# Shaping an antibody Fv against a bacterial DUF433 domain-containing protein

Target sequence: MTLASNEQTAIIRTERGLTIAGTRITLYDVMDYVTAQYSPKFIQGLFDLTEEQINAALAYIEAHRADVEAEYQQVLKEAEELRQYYEEQNRERVARIAAKPPKPGTEAIRAKLEAEKAKLASRAGIF

Starting Fv: VH: QVQLVQSGAEVKKPGASVKVSCKAFGYTFTSFGIHWVRQAPGQGLEWVGWINPDDGDTNYAQKFQGRVTMTRDTSISTAYMELSRLRSDDTAVYYCARLSAFIPMSHIWGQGTMVTVSS VL: DIQMTQSPSSVSASVGDRVTIACRASESIVGILNWYQQRPGKAPQLLIYATSRLQSGVPSRFSGSGSGTDFTLTINSLQPEDFATYYCQQVWAKSLTFGGGTKLEIK

Structure prediction before any mutation:
């Protein structure tokens, strides 16, 4: 029962987007494997989902195809932009090391940002 | 218009091989799986296997493991199924079908290719 | 591979009848099962996905239900165009196996 607001749902919206209720797993995490042609059985085992959870996730994705696909593409785009940002920063650092000493303060600030961006890229990537 | 167009009918002798093509139109070929399904005369549907056209990964039904090879050519948006060491009970219509990207289901089917294996 | 068993293999019925077709999986497939209709000489067409969800354009006289290993397709008030062969397919595991089919014939 539940729940949320004025209706019961197995898929809820959190700050991370569409999320399987009771977990930290987003539908975009599931989409990584759906689009790579993995079976529902494999996906259930990978994320340790109940029968109700995997059924709800896949049913939601199909019932809301356009919206979920659009959000998923945005997640992929942001992950790619993040990856390119880190590659550009690394190239700039290597060039500065070859010509001049590095700038330590920038690294500390960027390390926090890089950690967050790397988590997003790792989640969007394929195992 | 989204469609799959298959190569024409084949007549083969036992022990030979057959290669059926399936050309995709009207969509991004590498974004959807292709699976192959056969149907012997008067019989039911039998899943043969699938291919992911993006990376070429395949999965075959246990019955066909070792005799079937599925490939694709992304430059011409075409999938292929090759079945070797043919037997008379391989006589069937062979369909290709596009898998949905989200829930595995097929609403886009090729027209079928009759393969007849006779001595 | 998961085995799918359909019953009956054939059924005779009249226009207006209600028909129920069963499909049983050799292990739980949760509810990740499709139903197809195939008319003579034609490729199969998707009717139902995820056990009970109607594909676009499919009349509401078709319905599906079940979970785990036991599933049914029900056709209410048969129409002349419904005389065809029906197949279930599990898409839960990586091998996408079909049931043996049920031929629905006019009585």
């Amino acid at each position: 029962m539940t729940l949320a607001s004025n209706e019961q749902t197995a898929i809820i919206r959190t700050e991370r987007g569409l999320t399987i209720a009771g977990t930290r797993i987003t539908l975009y995490d599931v989409m990584d494997y759906v689009t790579a042609q993995y079976s529902p059985k494999f996906i259930q085992g990978l994320f340790d989902l109940t029968e109700e959870q995997i059924n709800a996730a896949l049913a939601y994705i199909e019932a809301h195809r356009a919206d979920v696909e659009a959000e998923y593409q945005q997640v992929l785009k942001e992950a790619e932009e993040l990856r390119q940002y880190y590659e550009e920063q690394n190239r700039e650092r290597v060039a500065r090391i070859a010509a001049k000493p590095p700038k330590p303060g920038t690294e500390a600030i960027r390390a926090k940002l890089e950690a967050e961006k790397a988590k997003l890229a790792s989640r969007a990537g394929i195992f | 218009q989204v469609q799959l167009v298959q190569s024409g009918a084949e007549v083969k002798k036992p022990g030979a091989s057959v290669k059926v093509s399936c050309k995709a139109f009207g969509y991004t070929f590498t974004s959807f799986g292709i699976h192959w399904v056969r149907q012997a005369p008067g019989q039911g549907l039998e899943w043969v296997g699938w291919i992911n056209p993006d990376d070429g990964d395949t999965n075959y039904a246990q019955k066909f493991q070792g005799r079937v090879t599925m490939t694709r050519d992304t430059s011409i948006s075409t999938a292929y199924m090759e079945l070797s060491r043919l037997r008379s009970d391989d006589t069937a219509v062979y369909y290709c079908a596009r898998l949905s990207a989200f829930i595995p289901m097929s609403h886009i089917w090729g027209q079928g290719t009759m393969v007849t294996v006779s001595s | 591979d998961i085995q799918m068993t359909q019953s009956p293999s054939s059924v005779s019925a009249s226009v207006g009848d209600r028909v129920t077709i069963a499909c049983r999986a050799s292990e739980s497939i949760v509810g990740i099962l499709n139903w197809y209709q195939q008319r003579p000489g034609k490729a199969p067409q998707l009717l139902i996905y995820a056990t009970s969800r109607l594909q676009s354009g499919v009349p509401s006289r078709f319905s599906g239900s079940g979970s785990g290993t036991d599933f049914t397709l029900t056709i209410n008030s048969l129409q002349p165009e419904d005389f065809a062969t029906y197949y279930c397919q599990q898409v839960w595991a990586k091998s996408l196996t079909f049931g043996g089919g049920t031929k629905l014939e006019i009585k």

Binder residues carry H: (heavy) or L: (light), target residues have no prefix, and numbering is sequential along each chain.

The site comprises the Q37–S39 loop and neighbouring helices, where nonpolar V34, P40, I43, I54 and L58 lie among charged K41, E51, E62 and R65. Every structure and binding outcome here comes from computation rather than experiment.

## Trial 1

L:W92 rests against P40, K41, Q44 and I54 and shares a backbone hydrogen bond with K41, while L:K94 grazes S39. Is the binder improved by L:W92->Y with L:K94->Y?

It appears not; predicted binding worsens. No reliable pose emerges, though tyrosine may cover less of this patch than tryptophan. The start remains the baseline, our best design so far.

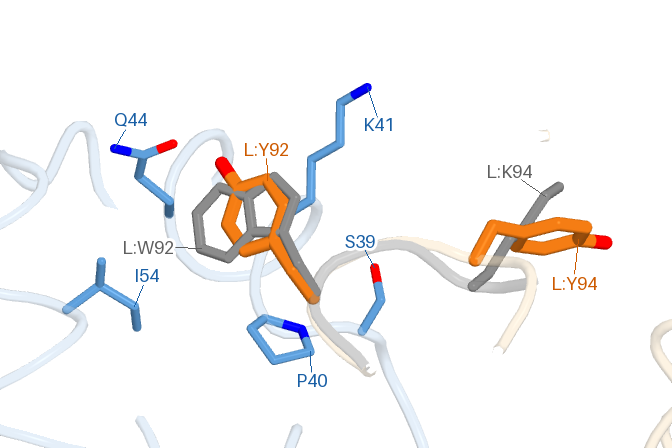
L:W92->Y and L:K94->Y near S39, P40 and K41, with old side chains gray, new ones orange and target residues blue. Each close-up shows one of several predicted models, with close polar atoms joined by dashes; the text counts only contacts that most of the models share.

## Trial 2

In CDR-H3, H:F102 contacts M31, V34, I61, R65 and E69, and H:I103 contacts L58 and E62. What should we expect from H:F102->P with H:I103->P?

Binding is expected to diminish sharply. The variant's placement is uncertain, but prolines plausibly remove hydrophobic surface and distort the loop.

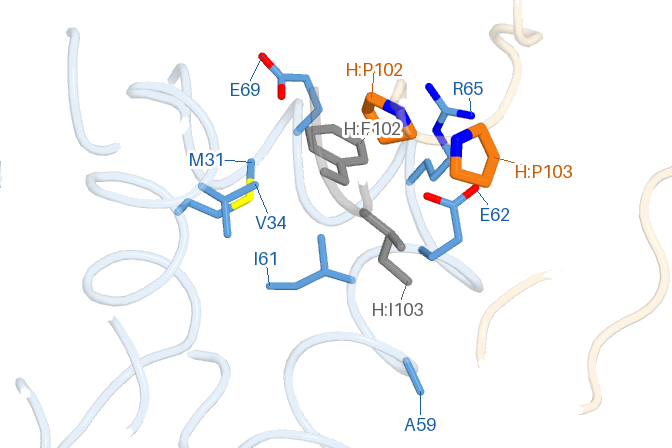
H:F102->P and H:I103->P near V34, I61 and E62.

## Trial 3

H:I103 lies against L58 and E62, and L:K94 skims S39. Following H:I103->P with L:K94->R, how does the binder compare with the baseline?

It is predicted to bind far worse, without a dependable pose. Keeping H:F102 is evidently not enough here.

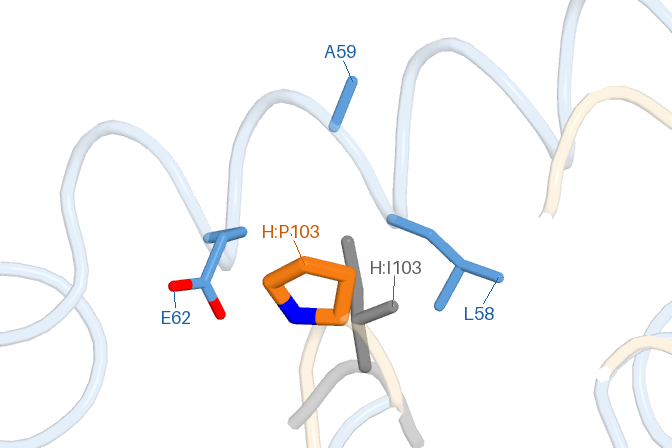
H:I103->P beside L58, A59 and E62.

## Trial 4

H:S100 brushes E62 and R65, and L:V91 just reaches P40. Is H:S100->F with L:V91->L favourable?

No, the prediction is strongly unfavourable. The complex is unresolved, but both replacements add bulk, which may crowd the binding loops.

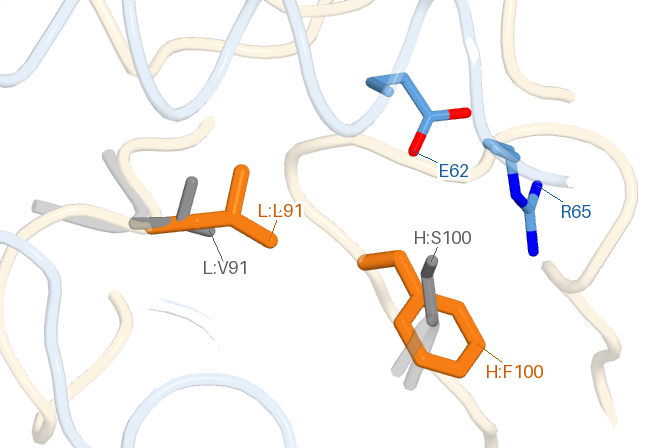
H:S100->F and L:V91->L, shown with E62 and R65.

## Trial 5

H:N52 in CDR-H2 leans on Q37, and H:I103 on L58 and E62. Which way does binding move with H:N52->Q and H:I103->P?

Steeply downward in the prediction, with no settled pose. Every pairing containing H:P103 has fared badly, which casts suspicion on the proline without isolating it.

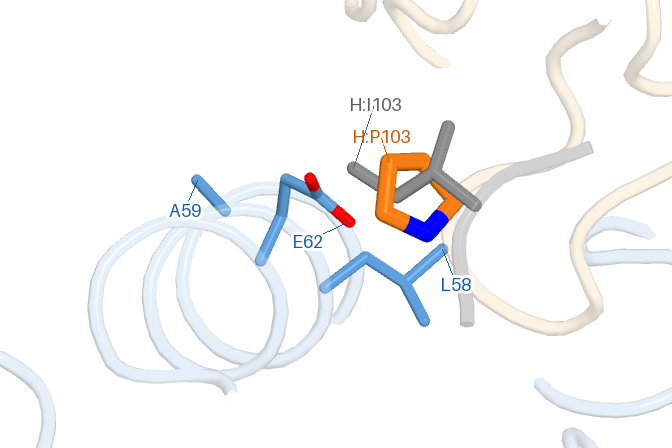
H:I103->P near L58, A59 and E62.

## Trial 6

H:F32 lightly touches Q37, and L:E27 forms a salt bridge with K41. Is the effect of H:F32->L with L:E27->D on affinity positive, negative or null?

Negative, as computed. The geometry is uncertain; aspartate keeps the charge but may be too short to reach K41.

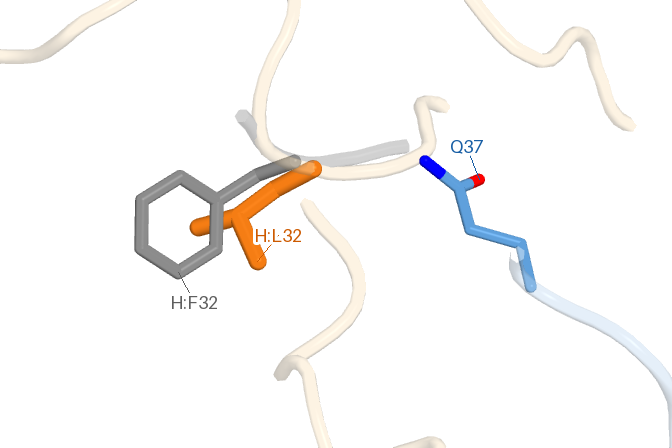
H:F32->L beside Q37.

## Trial 7

H:L99 has no consistent target contact, and L:R53 in CDR-L2 grazes A59 and A63. Does H:L99->F with L:R53->K improve the binder?

It appears not; predicted binding worsens greatly, and no trustworthy pose remains. Such sparse contacts do not explain the loss.

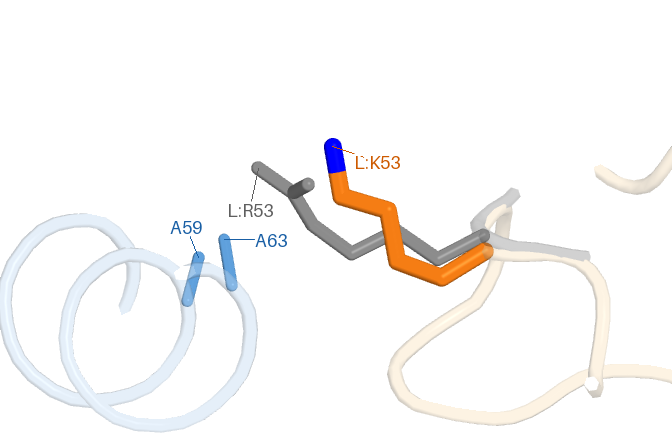
L:R53->K near A59 and A63.

## Trial 8

H:N52 sits against Q37, while H:A101 skims V34 and T35. What is the expected effect of H:N52->D with H:A101->Q?

Binding is expected to diminish. Without a credible pose, we can only suspect the added charge or the longer polar side chain.

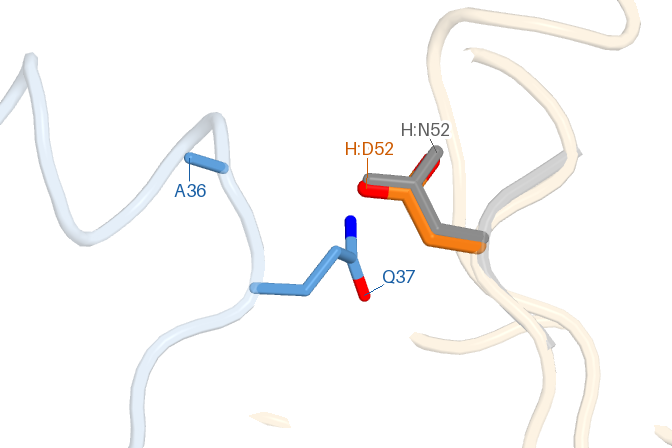
H:N52->D beside A36 and Q37.

## Trial 9

H:S31 in CDR-H1 brushes Q37, and L:I32 in CDR-L1 rests on P40. After H:S31->W with L:I32->L, how does the binder compare?

It is predicted to bind better and becomes the baseline. Leucine keeps the P40 contact, while tryptophan reaches K119, R123 and I126. H:D54 gains a salt bridge with K119 but also approaches the like-charged E116. The added surface may help, though neither replacement is tested alone.

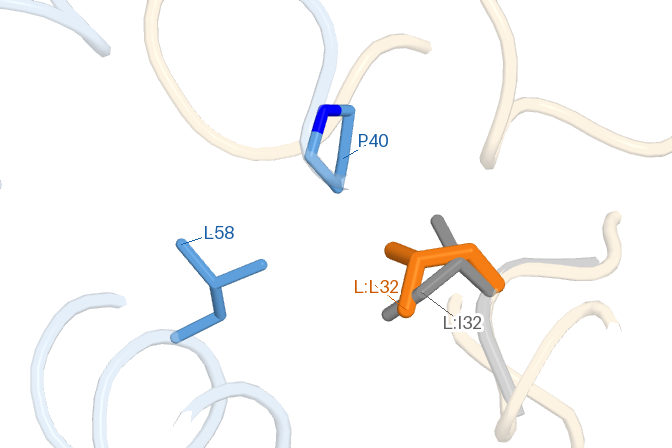
L:I32->L near P40 and L58.

## Trial 10

H:W31 now lies against K119, R123 and I126, and L:V30 against E51 and N55. Is H:W31->S with L:V30->A a favourable change?

Yes, favourable by prediction, and both replacements enter the baseline. H:S31 makes a backbone hydrogen bond to Q37, and H:D54 loses both its attraction and its repulsion. L:A30 retains E51 and hydrogen-bonds through its backbone to N55, perhaps because a smaller side chain allows closer approach. The patch around K119 seems dispensable.

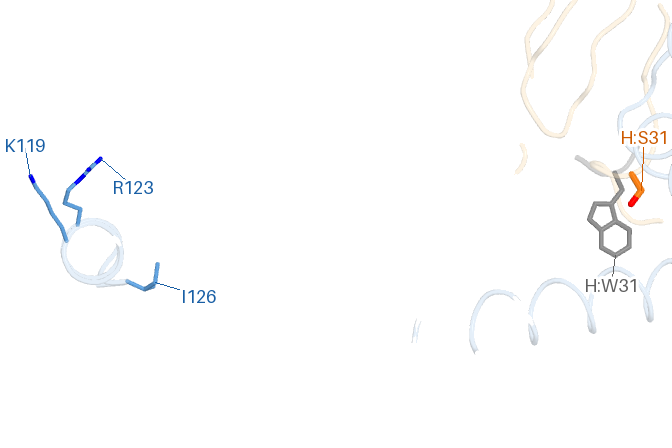
H:W31->S, shown with K119, R123 and I126.

## Trial 11

In this baseline, H:A101 rests on P40, and L:K94 hydrogen-bonds to the Q37 backbone. Which direction does binding take with H:A101->M and L:K94->Y?

Downward, as modelled. Tyrosine keeps the bond and adds Y38 and S39, and L:A93 meets K41. However, methionine finds no stable contact, and H:G33 loses its backbone bond to Q37. These losses may outweigh the gains.

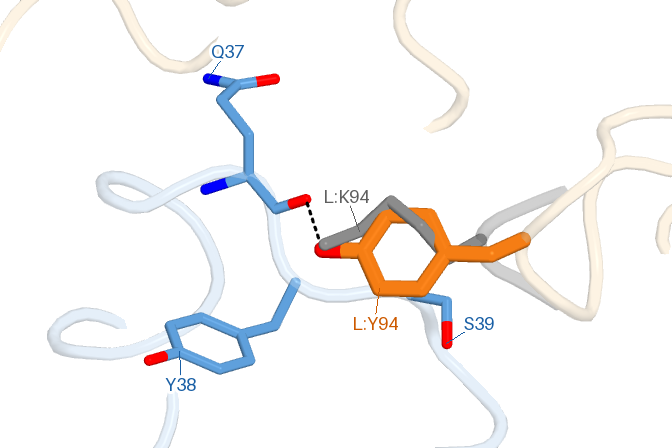
L:K94->Y beside Q37, Y38 and S39.

## Trial 12

L:S28 hydrogen-bonds to E51, and L:A93 just reaches S39 and K41. Is L:S28->Y with L:A93->N positive, negative or null for affinity?

Strongly negative in the prediction. Tyrosine lies against E51, asparagine against K41, and L:R53 against A59. That packing probably compensates poorly for a lost hydrogen bond to a carboxylate.

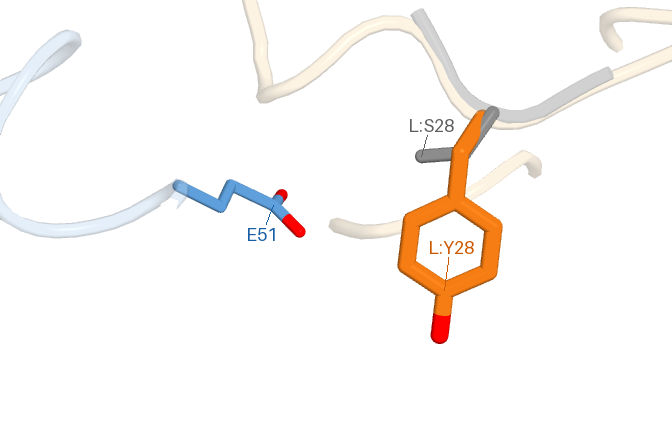
L:S28->Y beside E51.

## Trial 13

The H:G33 backbone bonds to Q37, and L:R53 now forms salt bridges with E7 and E62. Is the binder improved by H:G33->E with L:R53->H?

It appears not; predicted binding is far worse and the placement unreliable. Glutamate may crowd Q37, and histidine, mostly uncharged, would struggle to sustain those bridges.

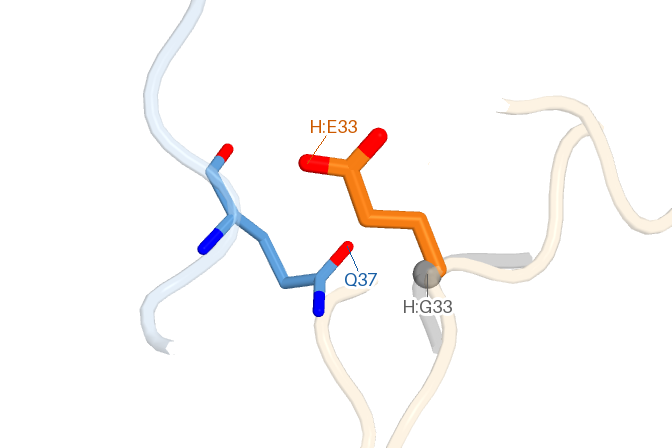
H:G33->E near Q37.

## Trial 14

H:G33 holds Q37 through its backbone, while H:N52 now only grazes A36 and Q37. What do you expect from H:G33->A with H:N52->L?

Binding is expected to diminish greatly. No convincing pose emerges; perhaps even a methyl group is too large here, or leucine suits this polar corner poorly.

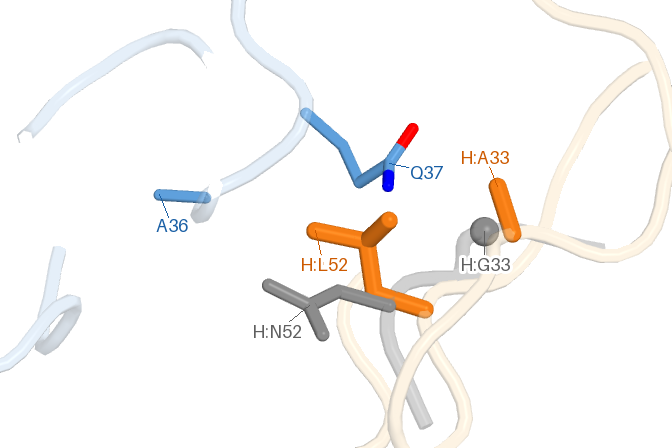
H:G33->A and H:N52->L near A36 and Q37.

## Trial 15

H:M105 in CDR-H3 makes no lasting target contact, and L:L32 sits on P40. Following H:M105->Q with L:L32->K, how does binding compare with the baseline?

It is predicted to be better, and both replacements are carried forward. Glutamine hydrogen-bonds to E62, while lysine only brushes P40, N55 and L58. H:F102 gains Y38, and framework residue L:Y49 loses its packing against E62. An amide plausibly suits that acidic residue, but the credit belongs to the pair.

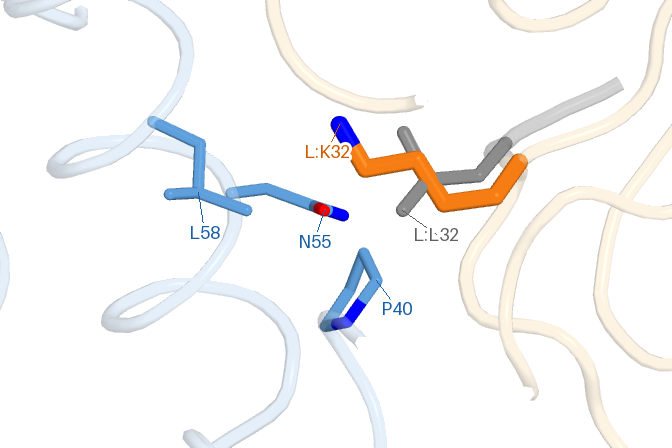
L:L32->K near P40, N55 and L58.

## Trial 16

H:F102 now nestles among V34, Y38, P40, I43 and L58, and L:K94 bonds to the Q37 backbone. Is H:F102->K with L:K94->R favourable?

No, it is predicted to be highly unfavourable. The pose is undetermined, but placing a charge in that hydrophobic pocket is probably costly.

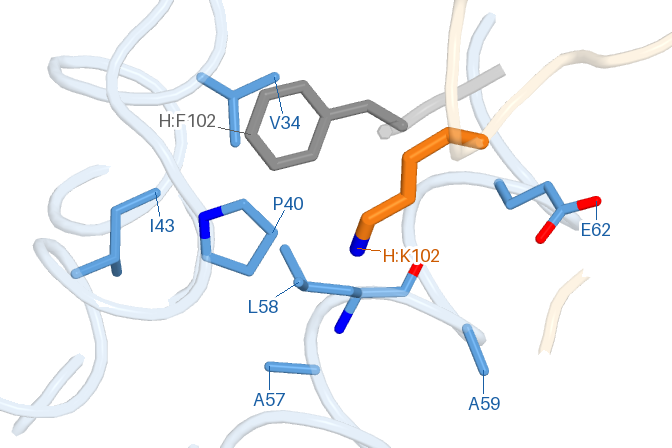
H:F102->K among V34, P40, I43 and L58.

## Trial 17

H:A101 presses on P40, while L:K32 skims P40, N55 and L58. Where does binding move with H:A101->L and L:K32->V?

Far downward, as computed. Both new side chains contact P40, but the binder shifts. L:Y49 gains packing and a hydrogen bond with E62, while H:S31 loses its Q37 bond and H:F102 loses Y38. Crowding around P40 may push the loops out of register.

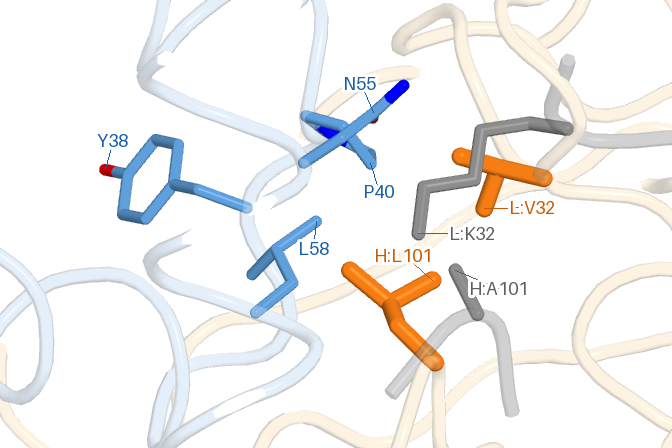
H:A101->L and L:K32->V near Y38, P40, N55 and L58.

## What this target asks of a binder

The best design comes from trial 15. It differs from the start by L:V30->A, L:I32->K and H:M105->Q, and is predicted to bind far better, with a confidently modelled interface.

Its sequence: VH: QVQLVQSGAEVKKPGASVKVSCKAFGYTFTSFGIHWVRQAPGQGLEWVGWINPDDGDTNYAQKFQGRVTMTRDTSISTAYMELSRLRSDDTAVYYCARLSAFIPQSHIWGQGTMVTVSS VL: DIQMTQSPSSVSASVGDRVTIACRASESIAGKLNWYQQRPGKAPQLLIYATSRLQSGVPSRFSGSGSGTDFTLTINSLQPEDFATYYCQQVWAKSLTFGGGTKLEIK

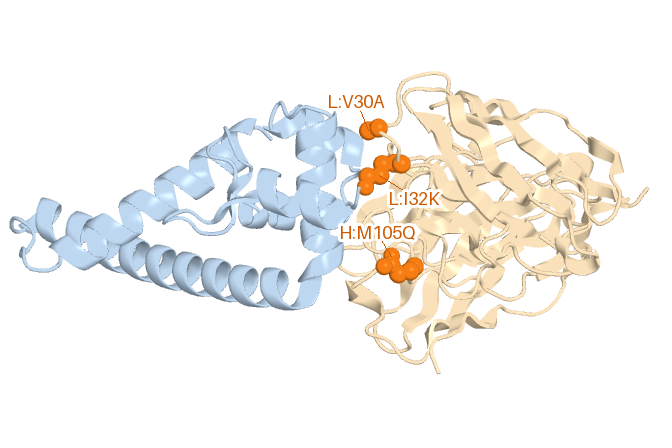
The whole final complex, with the target pale blue, the binder pale orange and side chains that differ from the start as orange spheres.

The predictions favour two aromatic anchors: H:F102 in the pocket of V34, Y38, P40, I43 and L58, and L:W92 across P40, K41, Q44 and I54. Around them they favour matched polar partners: acidic L:E27 for K41, and hydrogen-bond donors at L:S28 for E51, H:Q105 for E62 and L:K94 for the Q37 backbone. Q37 also meets the H:W50 ring and the H:S31 backbone.

Small residues appear preferable at L:A30, H:A101 and H:G33, while L:K32 shows that a long polar side chain can fit beside P40. The predictions disfavour variants with proline in the middle of CDR-H3, charge in the hydrophobic pocket, or extra bulk at H:S100, H:A101 or L:S28. Because every trial pairs two replacements, these preferences for single positions remain inferences.